Scientist: The binder covers a mostly helical surface of a bacterial 7,8-dihydroneopterin aldolase, with a loop on one side and the chain's C-terminal tail on the other.

The target sequence is: MDKIIVKNIKAYGYHGALTEENILGQNFYADVILYKDLQKAGLTDDLNKSISYVDVYYDVEDIIKNKRFKLIEALAEMIAHTLLVKYSIKKVKVKIRKPGAPINGNFDYVGVEITREVQDYEMD

The starting 71-residue minibinder is: MSVEEVAEESVRIHEETGSKKKIFEVQLSLNEEELKELITILITDEKIPSAAALGISSVILSVVKYRIDNQ

A model of the two together, with the target as the first chain:
């Protein structure tokens, strides 16, 4: 299935379970993949038949900057919800990387990667 | 049904062991464009609590799922 990719979105945010993380913040990196049939957009050269990756970039950036979650799992869910609803698509993949995680050790990053389809959600 | 009527329909007090919490249930009628505008507000307005944004967006997504099946 065709997809639109926005990789390595960098934004400063305050997500984390520790008080220090919520006060000081750190950089977060997001990759998003939006699954959509792109054939009609490509054949007609019509932006209205695709998805603006500029809009996607700012939506993801806004979530990272403006929301505060204890878990990067919740951050990833919020991004997934937004992209599925706003762009009327059935499937999205979201990856969050947290290189500054407060762990006494040597690593490049910790992160989560989720794949969500509209049918994965139930009304509570 | 009016917006005020819907808003008054869903008030209850939720009790947990050792505490009492007031929970409000609200029912709204929004079209697809209004749902998209709502989620945009949820992500851009810092004053909206993150837990509420996550919960509301989950509910919105459940509604969008239903509409996709009817298209």

How do they meet?

Colleague: The binder's third and fourth helices lie over target I63, M78, H81, T82 and V85, and the loop joining them meets target N66 and K67. These structures and every effect on binding come from a prediction model, so they are plausible estimates rather than measurements.

Scientist: What does I48V/S50R/S62R do to the binder?

Colleague: Predicted affinity falls sharply, so the starting design remains our baseline, the best so far. There, loop residue I48 makes a backbone hydrogen bond to target K67, while fourth-helix S50 and S62 touch target K67–F69 and M123 respectively. Arginine might be repelled near target K67 and R68, but the variant has no reliable pose to check.

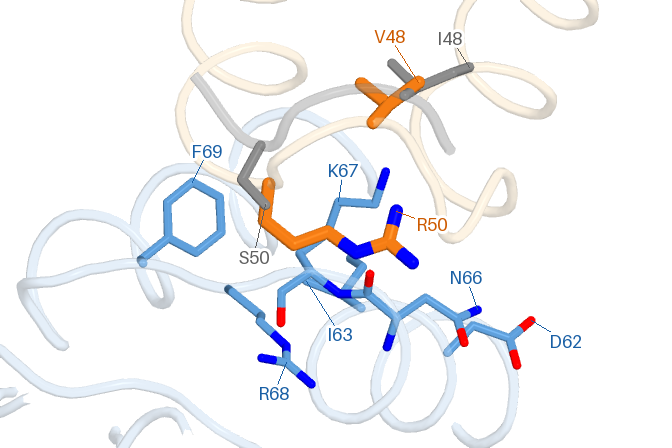
S50R/I48V is overlaid on the earlier pose near target K67, R68 and F69, with old side chains gray, new ones orange and target residues blue. Dashes in these pictures mark polar contacts in a single prediction; the text goes by what most predictions agree on, which may be fewer bonds.

Scientist: And K36R/I48N?

Colleague: Predicted affinity falls steeply. Third-helix K36 normally rests against target K86 and hydrogen-bonds to target S88, but this variant cannot be placed with confidence. Both variants so far replace binder I48, hinting that its side chain supports the loop.

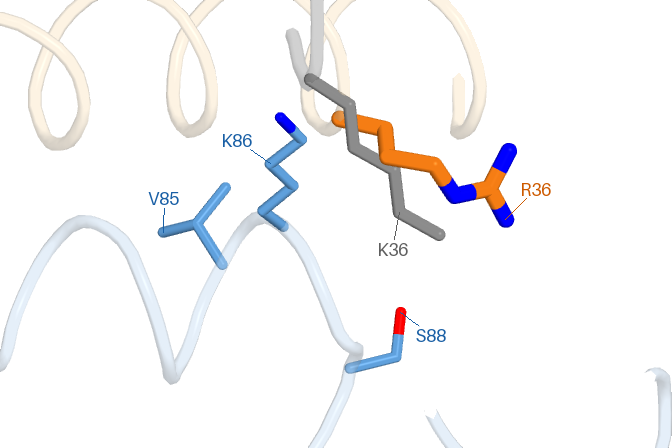
K36R is overlaid on the earlier pose beside target V85, K86 and S88.

Scientist: What about S62M/V64I, in the fourth helix?

Colleague: Predicted affinity rises greatly, and this becomes the baseline. Methionine reaches target Y121 as well as M123, and isoleucine sits against target V85, which valine only grazed. Both plausibly bury more nonpolar surface, though their contributions cannot be separated.

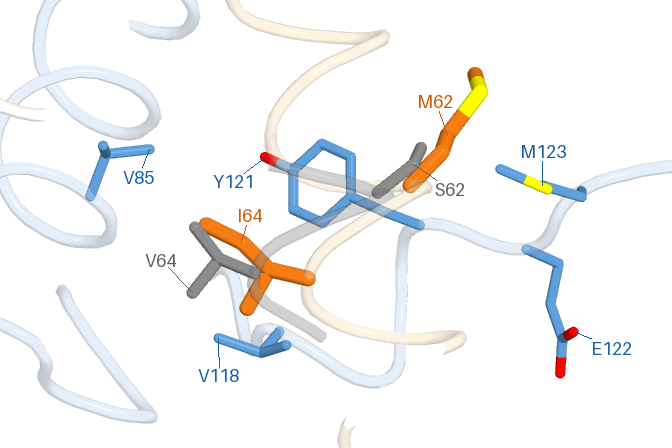
S62M/V64I is shown with target V85, Y121 and M123.

Scientist: How does E32I/I43Y/I64R fare?

Colleague: There is a large fall in predicted affinity. In the third helix, I32 loses glutamate's hydrogen bond to target S88, while Y43 adds bonds to target D59 and K86. Binder R64 leaves target V85 to bond with the backbone of target S88 and I89. The new polar contacts apparently fail to repay the losses.

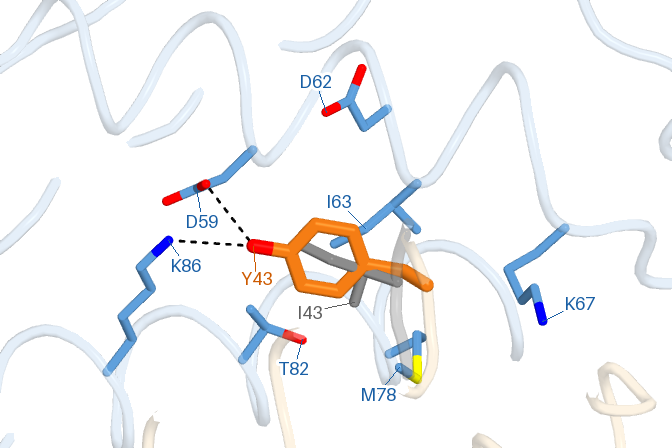
I43Y is shown among target D59, I63, T82 and K86.

Scientist: What happens with I43W/S57N/S58Y?

Colleague: Predicted affinity falls far below the baseline. Binder I43 had nestled against target D59, I63 and T82; in the fourth helix, S57 hydrogen-bonded to target H81 and S58 skimmed it. Crowding or loss of that bond is conceivable, but no trustworthy pose emerges.

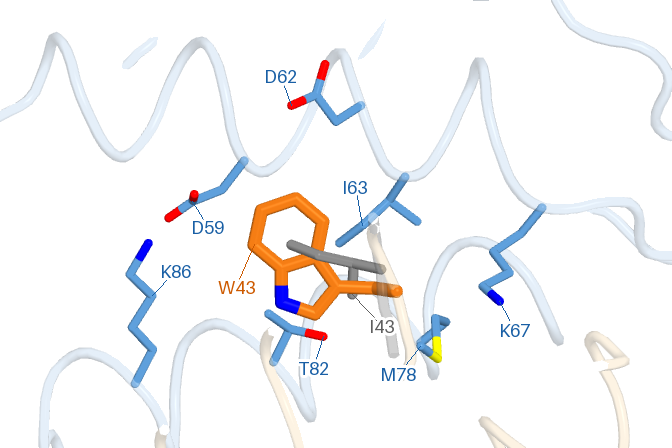
I43W is shown with target D59, I63 and T82.

Scientist: And L35R/S50G/A51P?

Colleague: Predicted affinity rises strongly, giving a new baseline. The contacts explain little: third-helix position 35 still only brushes target V85, G50 gives up serine's hydrogen bond to the target R68 backbone, and P51 just grazes that loop. Glycine and proline may suit the start of the fourth helix and let the binder settle differently. Binder F24, I39 and L54 gain contacts with target M123, K86 and A74 respectively, while contacts with target N66 disappear.

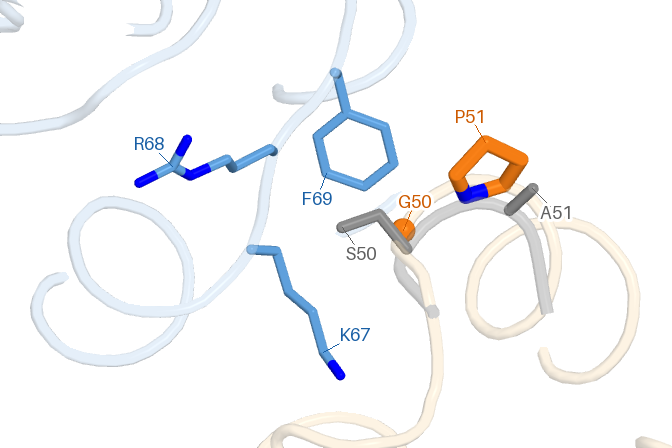
S50G/A51P is shown beside target K67, R68 and F69.

Scientist: What comes of D45W/L61Y?

Colleague: Predicted affinity falls heavily. Loop position 45 keeps its backbone bond to target K67. Fourth-helix Y61 retains leucine's contacts with target H81, L84, V85 and Y121 and adds a hydrogen bond, but binder K65 loses its salt bridge to target E122. The larger ring may disturb the tail.

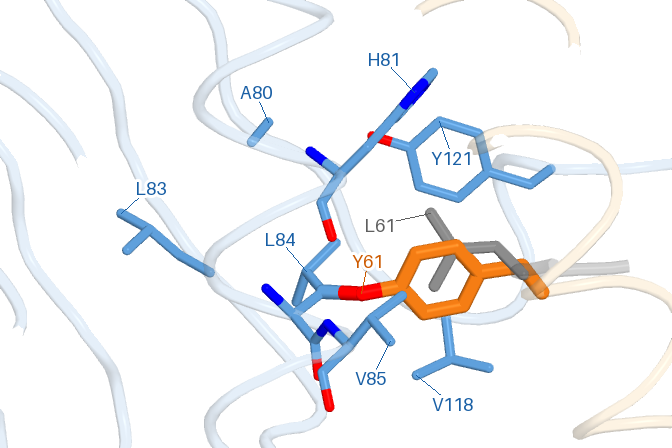
L61Y is shown among target H81, L84, V85 and Y121.

Scientist: And the pairing L42Y/L61Y?

Colleague: Again predicted affinity falls sharply. Third-helix position 42 keeps its backbone bond to target K67, while Y61 leaves target H81 and V85 and bonds to the backbone of target E117 and V118. The same salt bridge disappears. L61Y is the shared suspect, although neither variant isolates it.

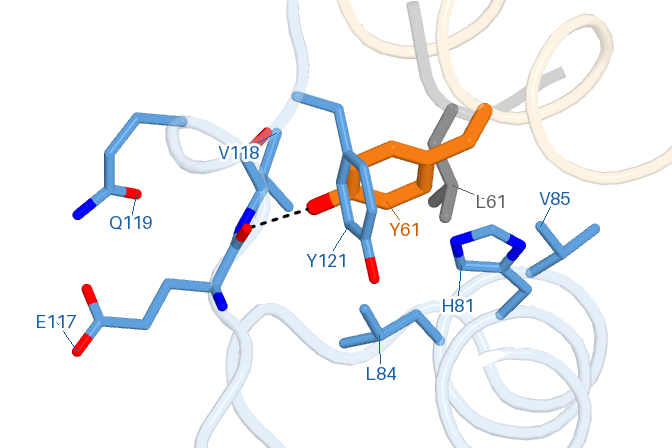
L61Y is shown with target L84, E117, V118 and Y121.

Scientist: What does F24P/E32A do?

Colleague: Predicted affinity falls. Proline largely gives up phenylalanine's contact with target M123 and may distort the binder's second helix. Alanine cannot make glutamate's hydrogen bond to target S88. Either loss could matter.

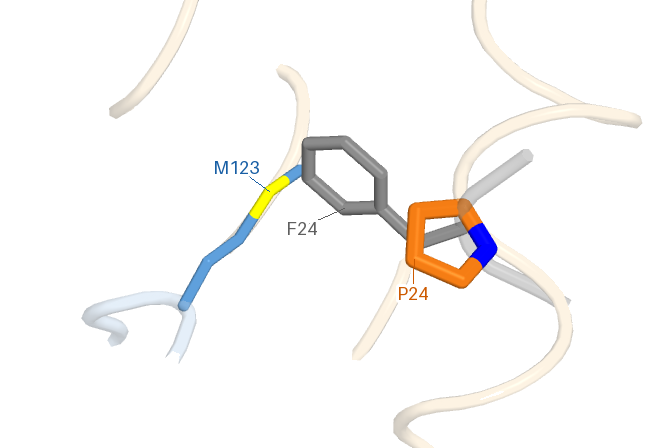
F24P is shown beside target M123.

Scientist: How about S58Y/M62S?

Colleague: Predicted affinity holds about level, and the baseline stays. Tyrosine lies against target H81 and Y121, which serine hardly reached, and bonds to the target E122 backbone. Binder S62 swaps packing against target Y121 for a hydrogen bond to its backbone. The ring may compensate for the missing methionine.

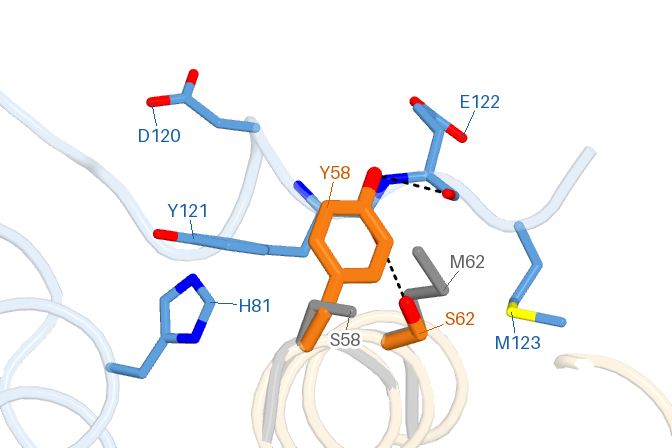
S58Y/M62S is shown with target H81, Y121, E122 and M123.

Scientist: And I43D/L54Y/L61H?

Colleague: Predicted affinity falls a long way, and the pose becomes uncertain. All three substitutions replace aliphatic side chains, including fourth-helix L54, which fits among target F69, A74, E77, M78 and H81. Aspartate near target D59 could also be repelled, but no single cause is established.

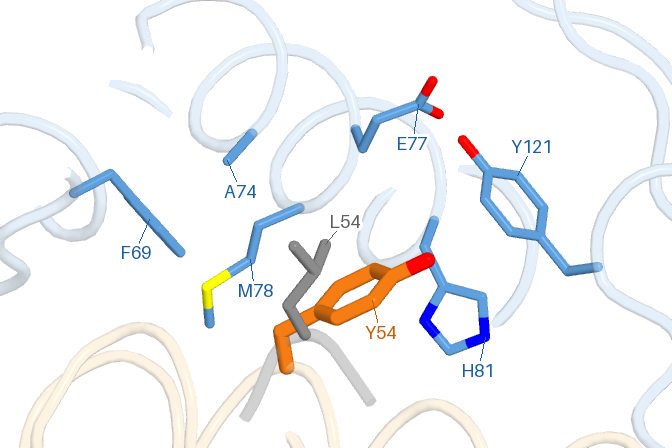
L54Y is shown among target F69, A74, E77, M78 and H81.

Scientist: What follows from K21V/S58H/I64M?

Colleague: Predicted affinity is essentially unchanged. Second-helix V21 makes fuller contact with target M123, as does H58 with target H81 and Y121. Methionine keeps isoleucine's contact with target V85 and reaches target V118, so another nonpolar residue seems acceptable there. The added contacts bring no clear benefit.

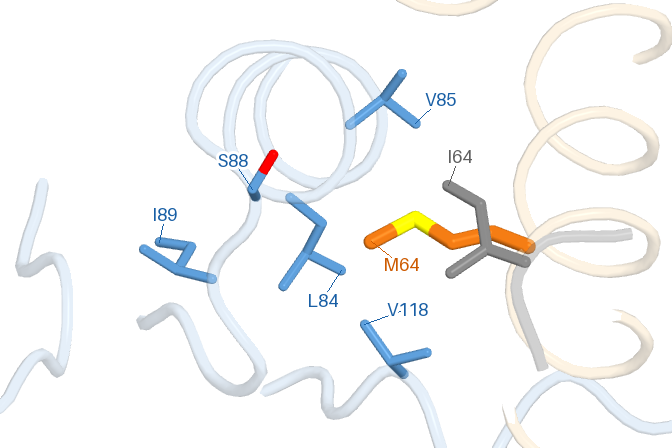
I64M is shown with target V85 and V118.

Scientist: What about I43F/L54N/I68V?

Colleague: Predicted affinity stays about the same. Phenylalanine extends from target I63 and T82 to target D59 and D62. Asparagine covers less than leucine but hydrogen-bonds to the target A74 backbone, and V68, near the binder's end, loses a marginal contact with target V118. Gains and losses may cancel.

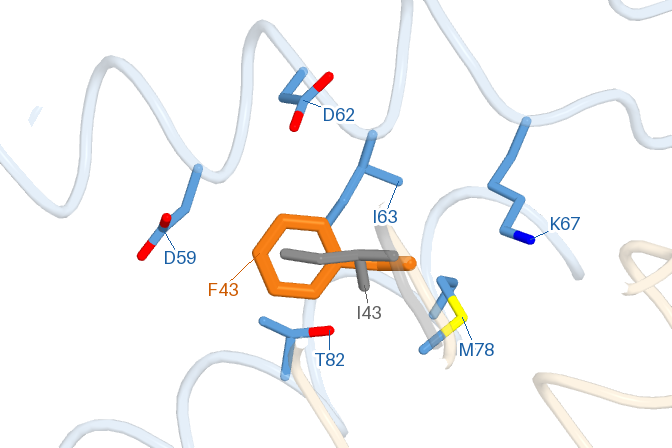
I43F is shown among target D59, D62, I63 and T82.

Scientist: How does S58A/L61E compare?

Colleague: Here predicted affinity falls. Both new residues touch target H81, and glutamate hydrogen-bonds to it, but binder S57 loses its own bond there. Leucine's contacts with target L84, V85 and Y121 also vanish, suggesting that a charge suits this greasy patch poorly.

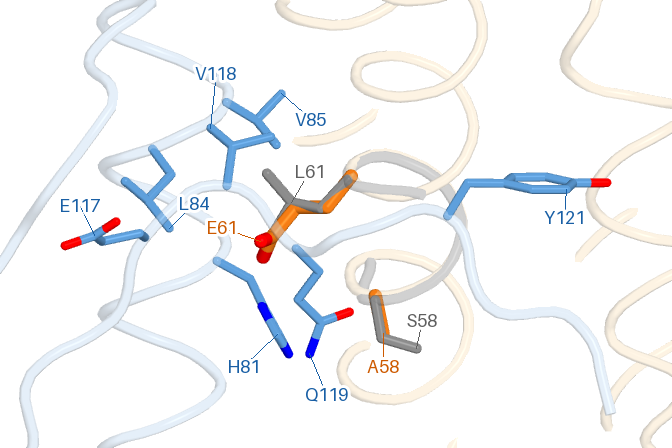
S58A/L61E is shown with target H81, L84, V85 and Y121.

Scientist: And M62L/K65V, both in the fourth helix?

Colleague: Predicted affinity hardly moves. Leucine covers target Y121 and M123 much as methionine does. Valine trades lysine's contacts, including the salt bridge to target E122, for target V118. That bridge therefore looks dispensable, and its loss alone probably does not explain the L61Y variants.

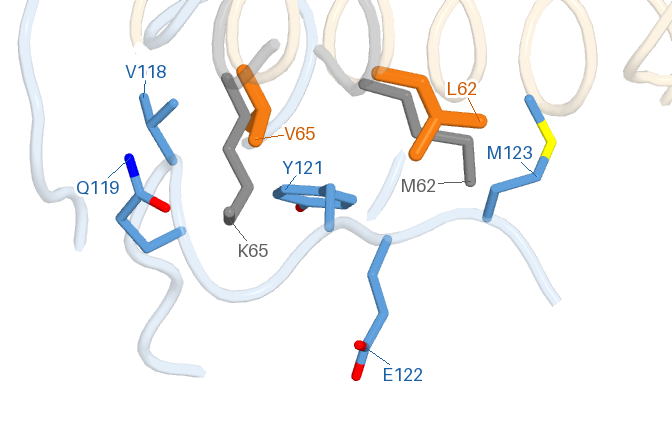
M62L/K65V is shown beside target V118, Y121, E122 and M123.

Scientist: What does I43V/G50V/K65W give?

Colleague: A fall in predicted affinity. Binder V43 exchanges target T82 for M78, V50 presses on target K67 and F69 where glycine barely reached, and W65 replaces the salt bridge to target E122 with a hydrogen bond. Binder K36 also loses its bond to target S88, so the helices may sit less comfortably.

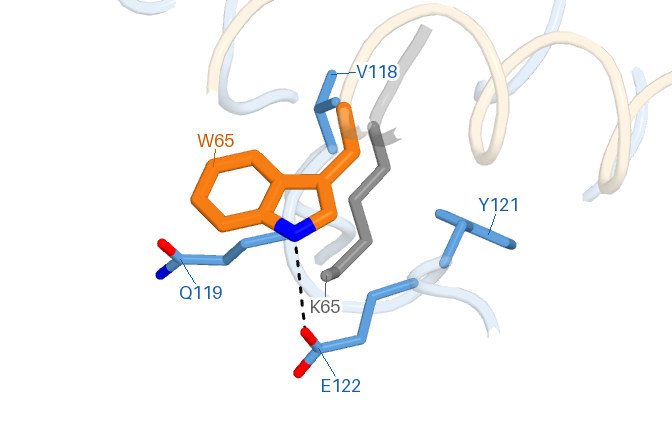
K65W is shown with target V118, Q119 and E122.

Scientist: How about I39M/S58Y?

Colleague: Predicted affinity remains near the baseline. Third-helix M39 keeps isoleucine's contacts with target T82, V85 and K86 and adds target H81. Tyrosine again covers target H81 and Y121, without evident gain.

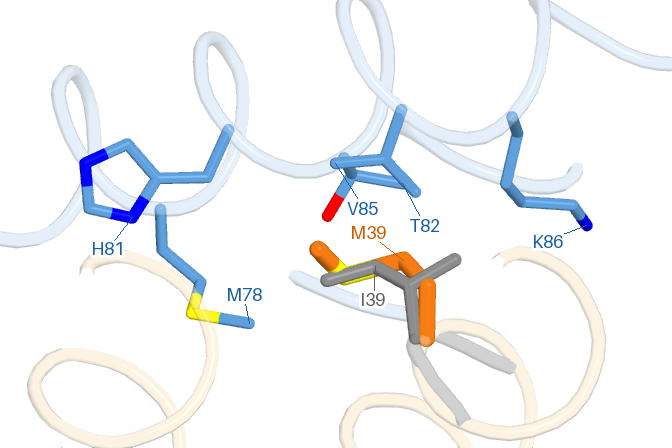
I39M is shown among target H81, T82, V85 and K86.

Scientist: And K20Y/I43M/S58T?

Colleague: There is no appreciable change in predicted affinity. Second-helix position 20 still only skims target M123, and threonine now meets target Y121. Methionine trades target T82 for D59 but stays on target I63, which may be enough.

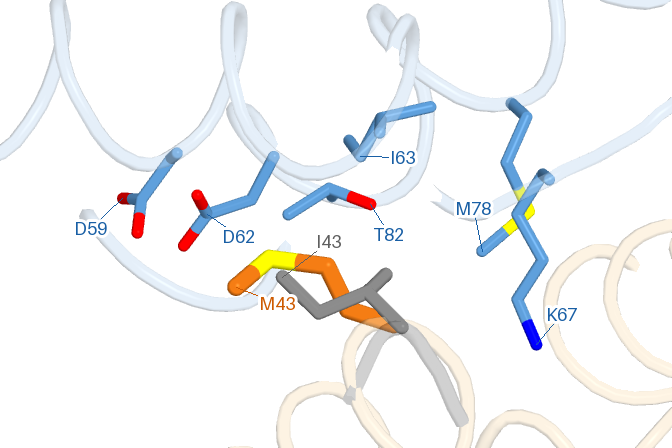
I43M is shown with target D59, I63 and T82.

Scientist: What happens with I43A/S58E/I68L?

Colleague: Predicted affinity is roughly steady. Alanine loses target T82 but still touches target I63, glutamate lies along target H81 and Y121, and L68 remains at the fringe of target V118. Bulk at binder position 43 seems unnecessary in this combination.

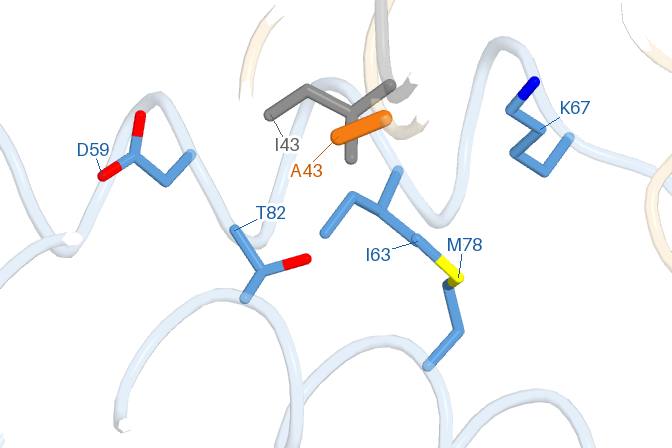
I43A is shown beside target I63 and T82.

Scientist: Which design comes out best overall?

Colleague: The one carrying L35R/S50G/A51P/S62M/V64I, whose predicted affinity is far above the start's and whose interface is confidently modelled.

Its sequence is: MSVEEVAEESVRIHEETGSKKKIFEVQLSLNEEERKELITILITDEKIPGPAALGISSVILMVIKYRIDNQ

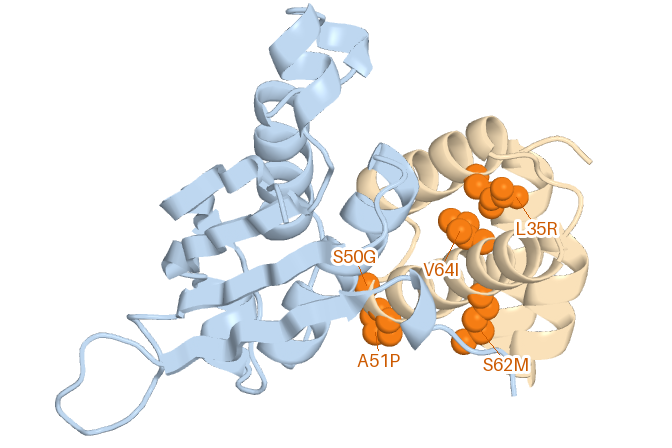
The whole final complex shows the target in pale blue and the binder in pale orange, with side chains that differ from the start as orange spheres.

Scientist: So what does this target want from a binder?

Colleague: The predictions favor a nonpolar face: binder I39, I60, L61 and I64 around target V85, A53 and L54 on target M78, and F24 and M62 against the target's tail. Methionine seems acceptable at binder positions 39 and 64, as does leucine at 62. Hydrogen bonds frame that face, from binder E32 and K36 to target S88, binder S57 to target H81, and the binder's loop to target K67. The predictions also favor keeping binder I48, with glycine and proline at 50 and 51, although those arrive together with R35.

Binder position 58 accepts varied side chains, and 43 accepts phenylalanine, methionine or alanine, though variants with tyrosine, tryptophan, aspartate or valine there lose predicted affinity. Since substitutions always come in groups, individual blame is an inference. The most consistent warning is against replacing binder L61 with tyrosine, histidine or glutamate. More tentatively, the predictions favor avoiding arginine at 64, arginine or valine at 50, proline at 24 and the loss of E32.